# A nanobody against the helix and strands of a DUF2922 protein

The surface this nanobody covers is one side of a helix, together with the strands and loops beside it. It belongs to a DUF2922 domain-containing protein from Pectinatus, and the sequence used here may be just one domain of that protein. All the structures and binding outcomes below are computed predictions, and none comes from a laboratory measurement.

Target sequence: MAATKKLQMVFALEDGKKLTYSLSNPKDGITKAEVEAAMNSMITNNIVSKNGVAASTIAEAYVRTTENVELA

Starting nanobody: QVQLQESGGGSVQAGGSLRLSCVASGSTSNIVSVDWYRQAPGKQRELVAGIFSIGFIYYGDFVKGRFTISRDNAKNTVYLQMDSLKPEDTAVYYCAANVLLPSGGLEKYWGHGTQVTVSS

Residues are numbered sequentially along each chain, not by an antibody scheme. The target's helix presents Ala33, Glu34, Val35, Ala37, Ala38, Ser41, Met42 and Asn45. Its strands contribute Leu7, Met9, Tyr21 and Leu23, and its loops add Ile30 and Ile47. At the start, the binder's CDR1 and CDR3 loops rest on the helix, while CDR2 spans helix and strands.

Each candidate is made from the working design, the best one so far, and compared with it.

## CDR1 and CDR3 along the helix

The first candidate is Val32Ala in CDR1, where the binder's valine rests against target Ala37 and Ala38. It is a poorer predicted binder, and the model cannot place it on the target with confidence. Alanine is probably too short to reach a stretch of helix whose own side chains are so small.

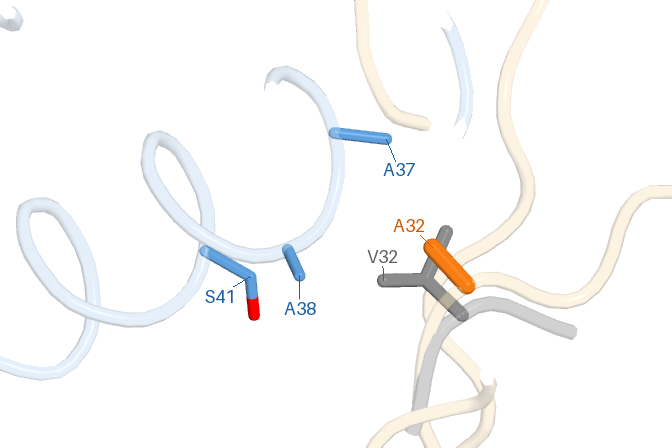
Val32Ala near target Ala37, Ala38 and Ser41, with the old side chain gray, the new one orange and target residues blue, as in all the close-ups. The close-ups each come from a single predicted structure, whose polar contacts are dashed; some don't hold up in repeat predictions, and the text doesn't count them.

Asn98Ile/Leu106Tyr changes CDR3, where Asn98 grazes target Ser41 and Asn45, and Leu106 leans on Ser41. The pair is predicted to be harmless but no help, and is not kept. Ile98 stays as peripheral as the asparagine, while Tyr106 lies against Ala37 and Asn40 and hydrogen bonds to the latter. A new hydrogen bond need not bring a net gain.

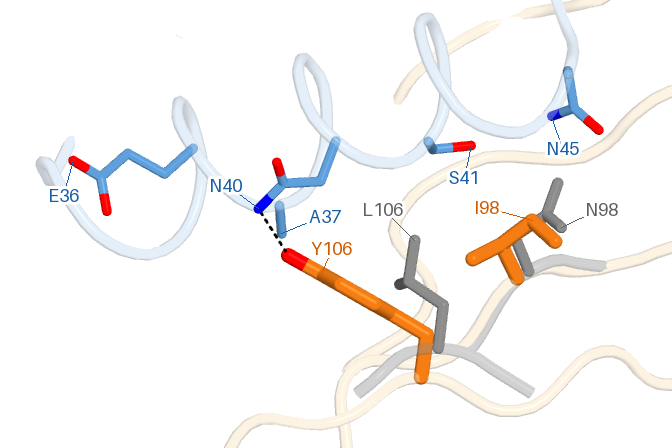
Asn98Ile/Leu106Tyr with target Ala37, Asn40, Ser41 and Asn45.

## CDR2 between helix and strands

Ile54Asn alters a binder side chain that sits among target Met9, Ile30, Glu34, Val35 and Ala38. The candidate is predicted to bind more weakly. No reliable complex emerges, plausibly because an amide finds too few hydrogen-bonding partners in this mostly greasy pocket.

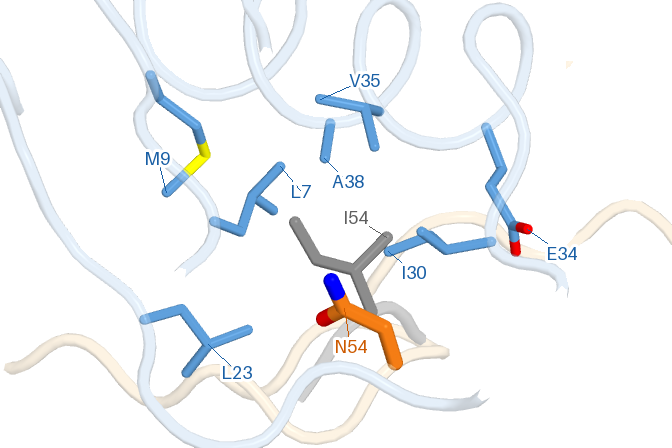
Ile54Asn laid onto the earlier pose, among target Met9, Ile30, Glu34, Val35 and Ala38.

Next door, Gly55Phe adds a ring where the binder only brushes target Leu23. This candidate is less likely to bind, by the model, and its position on the target is uncertain. The loop may depend on the backbone shapes that glycine allows, or it may lack room for a side chain.

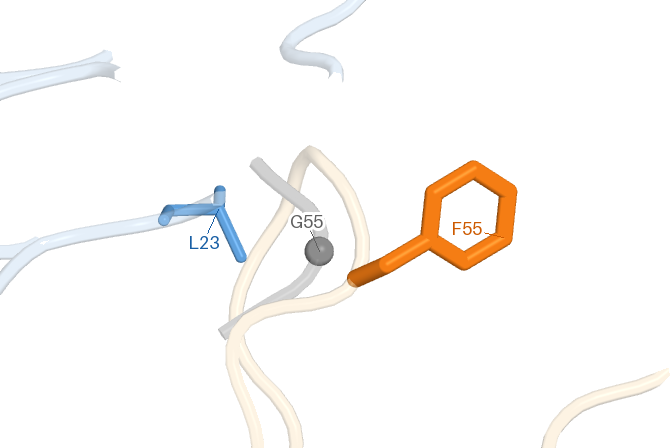
Gly55Phe laid onto the earlier pose, beside target Leu23.

Phe52Tyr/Ile54Asp changes the binder ring that covers target Ala38, Met42 and Ile47, along with the isoleucine in the pocket. Together the substitutions are predicted to be harmful, and no dependable binding arrangement is found. Burying a negative charge near target Glu34 is a likely cost, though the tyrosine's share cannot be separated out.

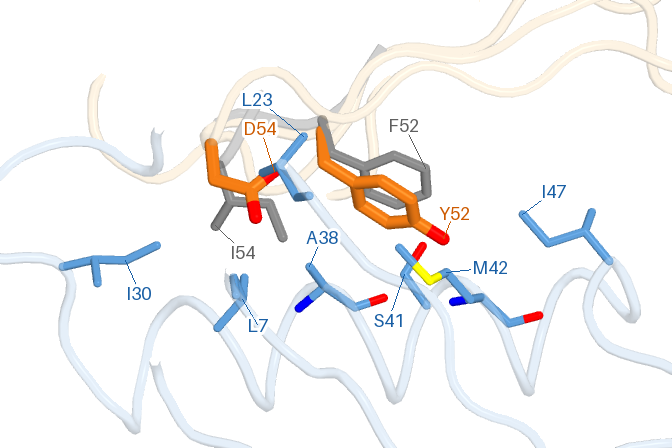
Phe52Tyr/Ile54Asp laid onto the earlier pose, with target Ile30, Ala38, Met42 and Ile47.

Phe56Val replaces the binder ring that lies against target Met9, Tyr21 and Met42. The result is a poorer predicted binder, again without a convincing placement. Valine is hydrophobic too, but probably cannot span the distance from strands to helix.

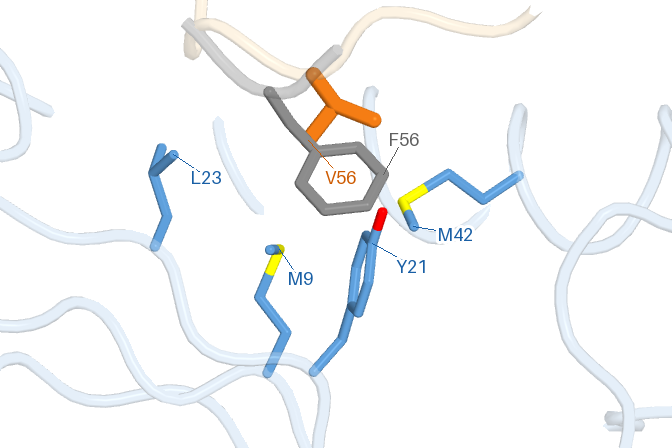
Phe56Val with target Met9, Tyr21, Leu23 and Met42.

## CDR1 and the helix's polar groups

Ser33Glu lengthens a binder residue that only just reaches target Ser41. This candidate is predicted to bind more tightly and becomes the working design. Glu33 hydrogen bonds to Ser41, and the interface shifts around it. Binder Phe52 gains contact with Ser41, Ser53 hydrogen bonds to Glu34, and Ile54 reaches Leu7. Meanwhile binder Val32 leaves Ala38, Phe52 leaves Ile47, and Leu106 leaves Ser41. The benefit may come from this reseating as much as from the glutamate's own bond.

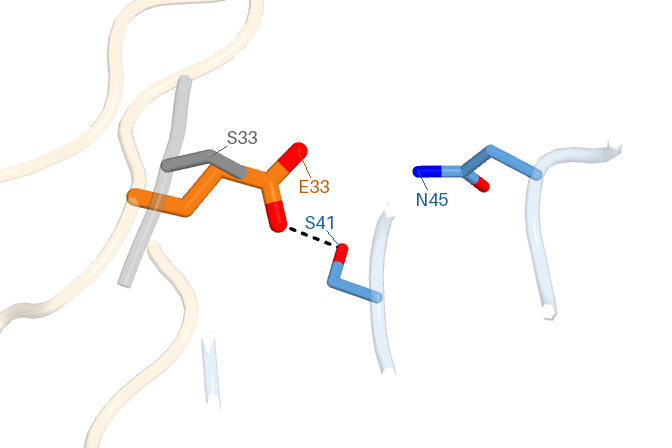
Ser33Glu with target Ser41 and Asn45.

Val32Asn puts an amide where the binder's valine now touches only target Ala37. By the model, the candidate is more likely to bind, so Asn32 is carried forward. It lies against target Glu34 and hydrogen bonds to that residue's backbone, and binder Leu100 also settles against Glu34. A polar group seems to suit this spot when it can reach a partner.

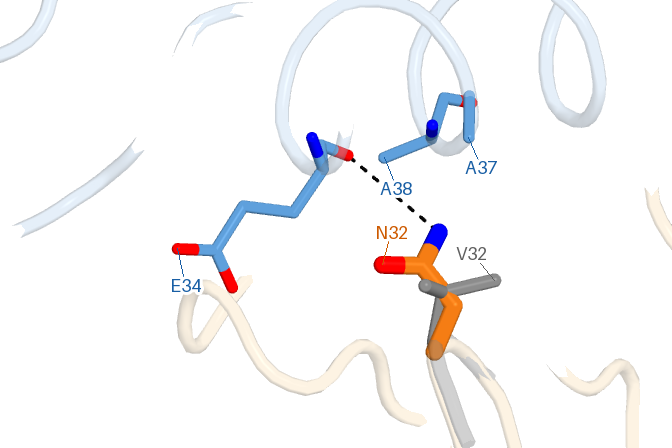
Val32Asn with target Glu34, Ala37 and Ala38.

Glu33Tyr exchanges the binder's hydrogen-bonding partner for target Ser41 for an aromatic ring. Predicted binding is much weaker. Tyrosine touches Ser41 without bonding to it, and Leu47 in the binder's framework loses its contact with target Asn45. The bulky ring may push this part of the nanobody off the helix.

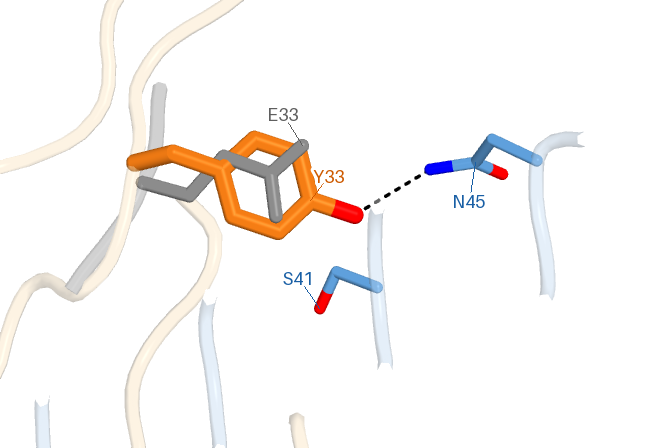
Glu33Tyr with target Ser41 and Asn45.

## The strand side of the site

Phe56Gly removes the binder side chain that currently meets target Tyr21, Leu23 and Met42. This is a far poorer predicted binder. Glycine merely skims Leu23, while binder Ser53 loses its hydrogen bond to Glu34 and Ile54 loses contact with Met9. The ring appears to steady the surrounding loop as well as covering its own patch.

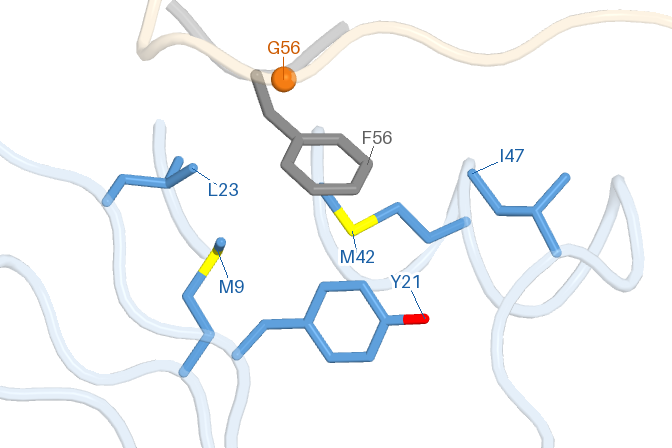
Phe56Gly with target Met9, Tyr21, Leu23 and Met42.

Gly55Met tries a flexible side chain at the binder position that grazes target Leu23. It is predicted to be harmful. The methionine finds no lasting contact with the target, so it probably gives up glycine's backbone freedom for nothing in return. That would fit the phenylalanine result too.

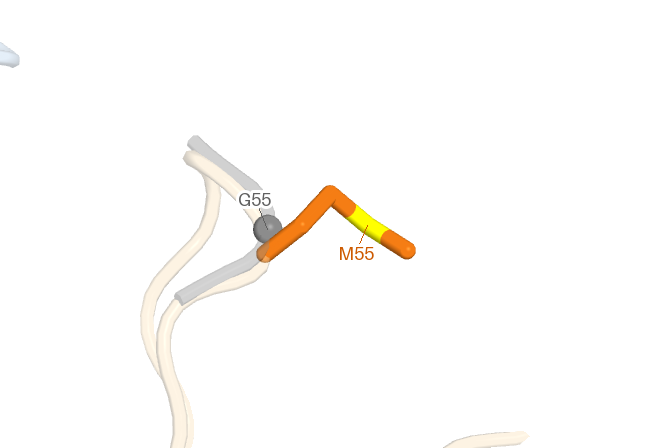
Gly55Met, with no target residue close enough to be drawn.

## From one end of the helix to the other

Glu33Leu swaps the binder's hydrogen bond to target Ser41 for a nonpolar side chain of similar size. Predicted binding is essentially unchanged, and the glutamate stays. Leucine makes only glancing contact with Ser41, so the hydrogen bond is apparently dispensable. Taken with serine and tyrosine, this suggests that medium size matters more here than charge.

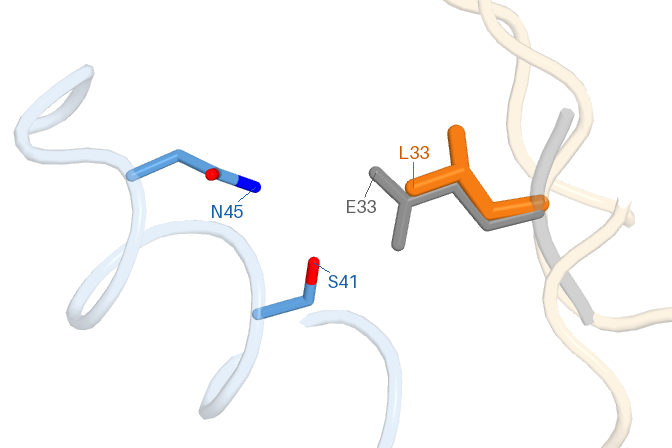
Glu33Leu with target Ser41 and Asn45.

Tyr58Thr shortens the CDR2 residue that rests on target Ile47. The candidate is predicted to bind more weakly. Threonine still touches Ile47, and the contact with target Met9 passes from binder Ile54 to Phe56. These small changes do not clearly explain the loss, though threonine may simply cover less surface.

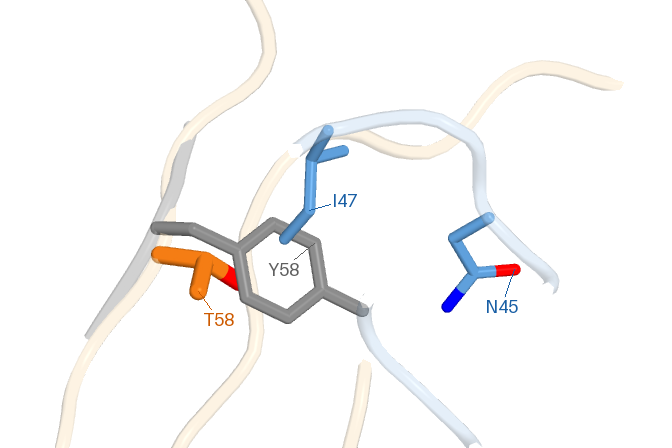
Tyr58Thr with target Asn45 and Ile47.

In Ser53Leu/Leu100Glu, the binder's serine starts out hydrogen bonded to target Glu34, and its leucine lies against Ala33 and Glu34. The candidate is much less likely to bind, by the model, which finds no trustworthy fit. One substitution removes a polar partner for Glu34 and the other sets a like charge beside it, so either or both could be responsible.

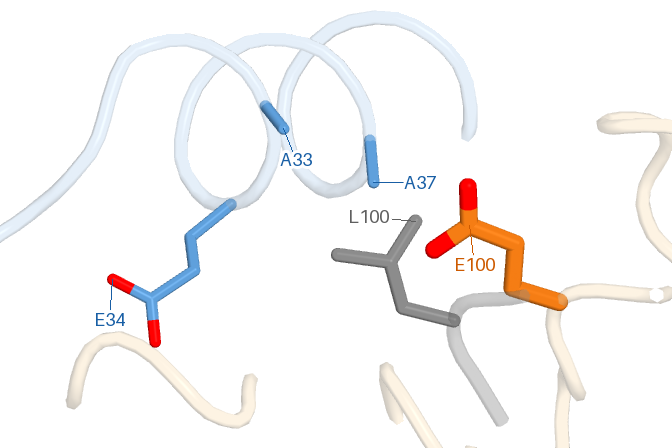
Leu100Glu with target Ala33, Glu34 and Ala37.

Tyr58Phe/Leu100Phe takes the hydroxyl off the binder ring at target Ile47 and enlarges the leucine at Ala33 and Glu34. This is a poorer predicted binder. Phe58 keeps its contact and Phe100 extends to Ala37, but binder Asn32 loses its hydrogen bond to the Glu34 backbone. Crowding by Phe100 is one possible cause, although neither substitution is tried alone.

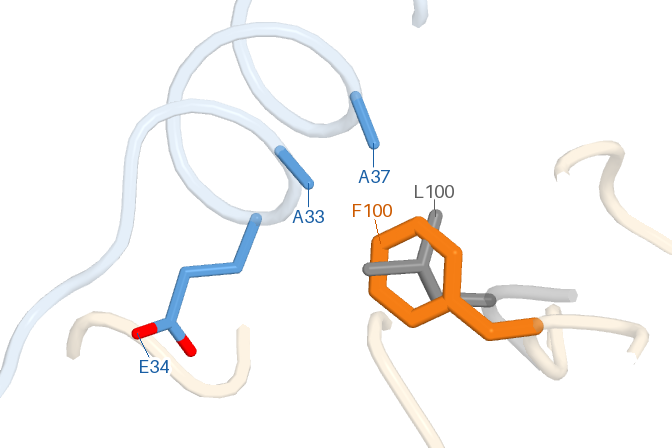
Leu100Phe with target Ala33, Glu34 and Ala37.

## Across the face of CDR2

Phe56Tyr/Tyr58Met changes the binder ring that touches target Tyr21, Leu23 and Met42, and the one that rests on Ile47. The pair makes a better predicted binder, and both substitutions enter the working design. Tyr56 meets Met9, Tyr21 and Met42, while Met58 reaches Asn45 as well as Ile47. Binder Tyr37 gains a hydrogen bond to Asn45 in this model, and Ile54 loses contact with Met9. Keeping a ring on the strands while fitting a flexible chain to the helix end may explain the gain, but the credit belongs to the pair.

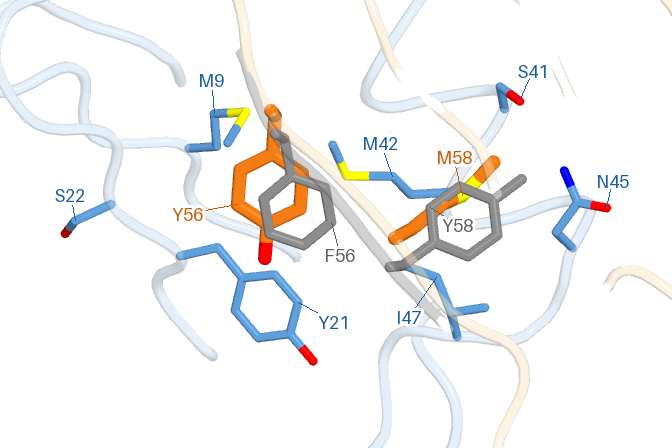
Phe56Tyr/Tyr58Met with target Met9, Tyr21, Met42, Asn45 and Ile47.

Ser53Lys alters a binder serine that by now has only fleeting contact with target Lys27 and Glu34. The substitution is predicted to be helpful and is kept. Lysine lies along Glu34 and forms a salt bridge with it. Its length and positive charge probably let it engage the acid more steadily than serine does.

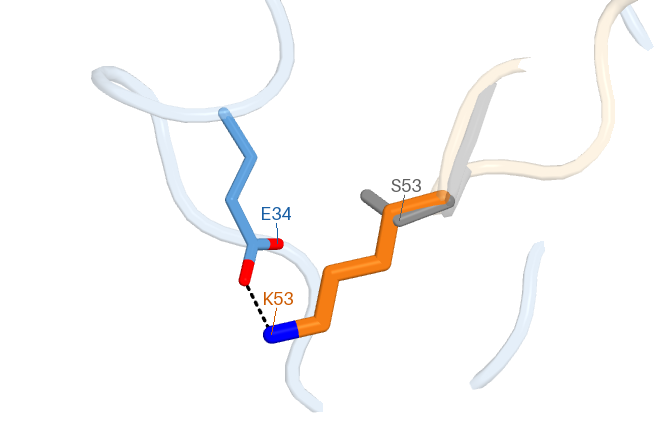
Ser53Lys with target Glu34.

Asn32Ser/Tyr56Leu shrinks both the binder residue bonded to the backbone of target Glu34 and the ring on Met9, Tyr21 and Met42. Weaker binding is predicted. Ser32 only skims Ala37 and Leu56 keeps only Met9, although binder Ile54 picks up Ala38. Both new side chains seem to reach too little of the target, and their effects cannot be told apart.

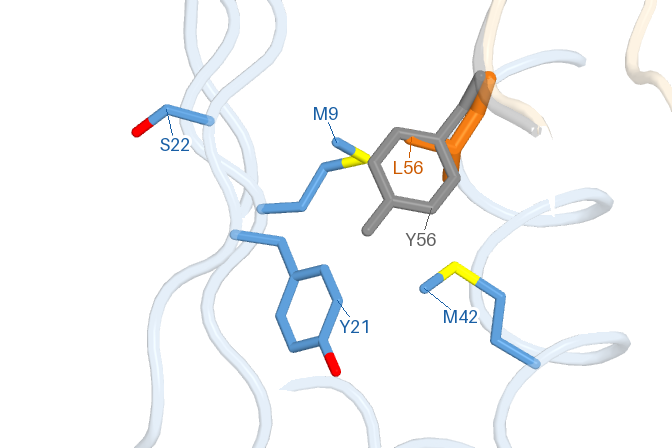
Tyr56Leu with target Met9, Tyr21 and Met42.

Phe52Arg/Tyr56Gly replaces the binder rings that flank target Met42, with Phe52 also on Ala38 and Ser41, and Tyr56 on Met9 and Tyr21. The candidate is a far poorer predicted binder, with no credible docked arrangement. Arginine looks ill suited to this largely nonpolar surface, but glycine at 56 is already very costly alone, so the arginine's own effect is unknown.

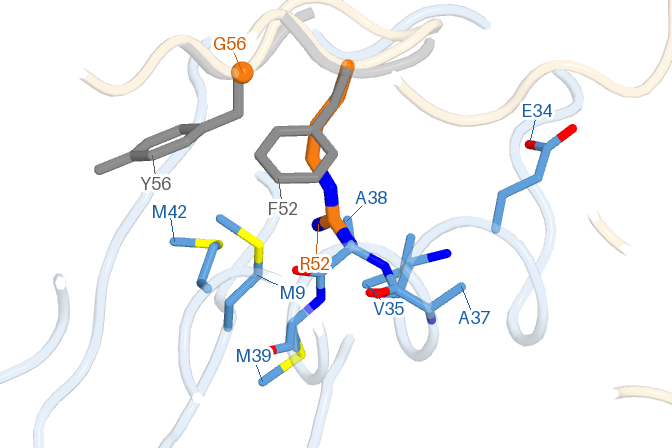
Phe52Arg/Tyr56Gly laid onto the earlier pose, with target Met9, Ala38 and Met42.

## The whole interface

The best design overall is the Ser53Lys candidate, which carries Val32Asn/Ser33Glu/Ser53Lys/Phe56Tyr/Tyr58Met relative to the start. It is a far better predicted binder than the starting nanobody, and the model is confident in its interface.

Final nanobody: QVQLQESGGGSVQAGGSLRLSCVASGSTSNINEVDWYRQAPGKQRELVAGIFKIGYIMYGDFVKGRFTISRDNAKNTVYLQMDSLKPEDTAVYYCAANVLLPSGGLEKYWGHGTQVTVSS

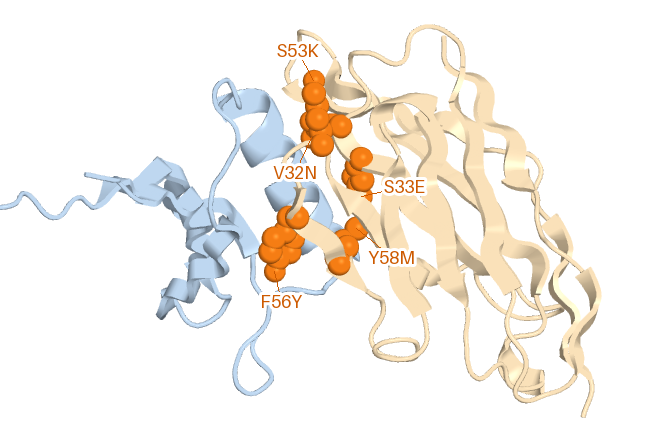
The final complex, with the target pale blue, the binder pale orange and the side chains that differ from the start shown as orange spheres.

The predictions favor a hydrophobic center supplied by CDR2. Binder Ile54 fits among target Ile30, Glu34 and Val35, and an aromatic ring at 56 bridges Met9, Tyr21 and Met42. Phe52 covers Ala38, Ser41 and Met42, though it is never varied alone. Glycine is the preferred link at 55. At the far end of the helix, Met58, introduced together with Tyr56, touches Asn45 and Ile47, and the binder's framework Leu47 also rests on Asn45.

Around that center, the model favors side chains that reach specific partners. Target Glu34 takes a backbone hydrogen bond from binder Asn32 and a salt bridge from Lys53, with Leu100 alongside. Opposite target Ser41, binder position 33 suits a medium-sized residue, either glutamate or leucine.

The predictions argue against a polar residue at binder position 54, a small one at 56, a large one at 55, tyrosine at 33, alanine at 32 and threonine at 58. More tentatively, since the evidence comes from paired substitutions, they also discourage placing a negative charge beside target Glu34 or crowding the bond that binder Asn32 makes to its backbone.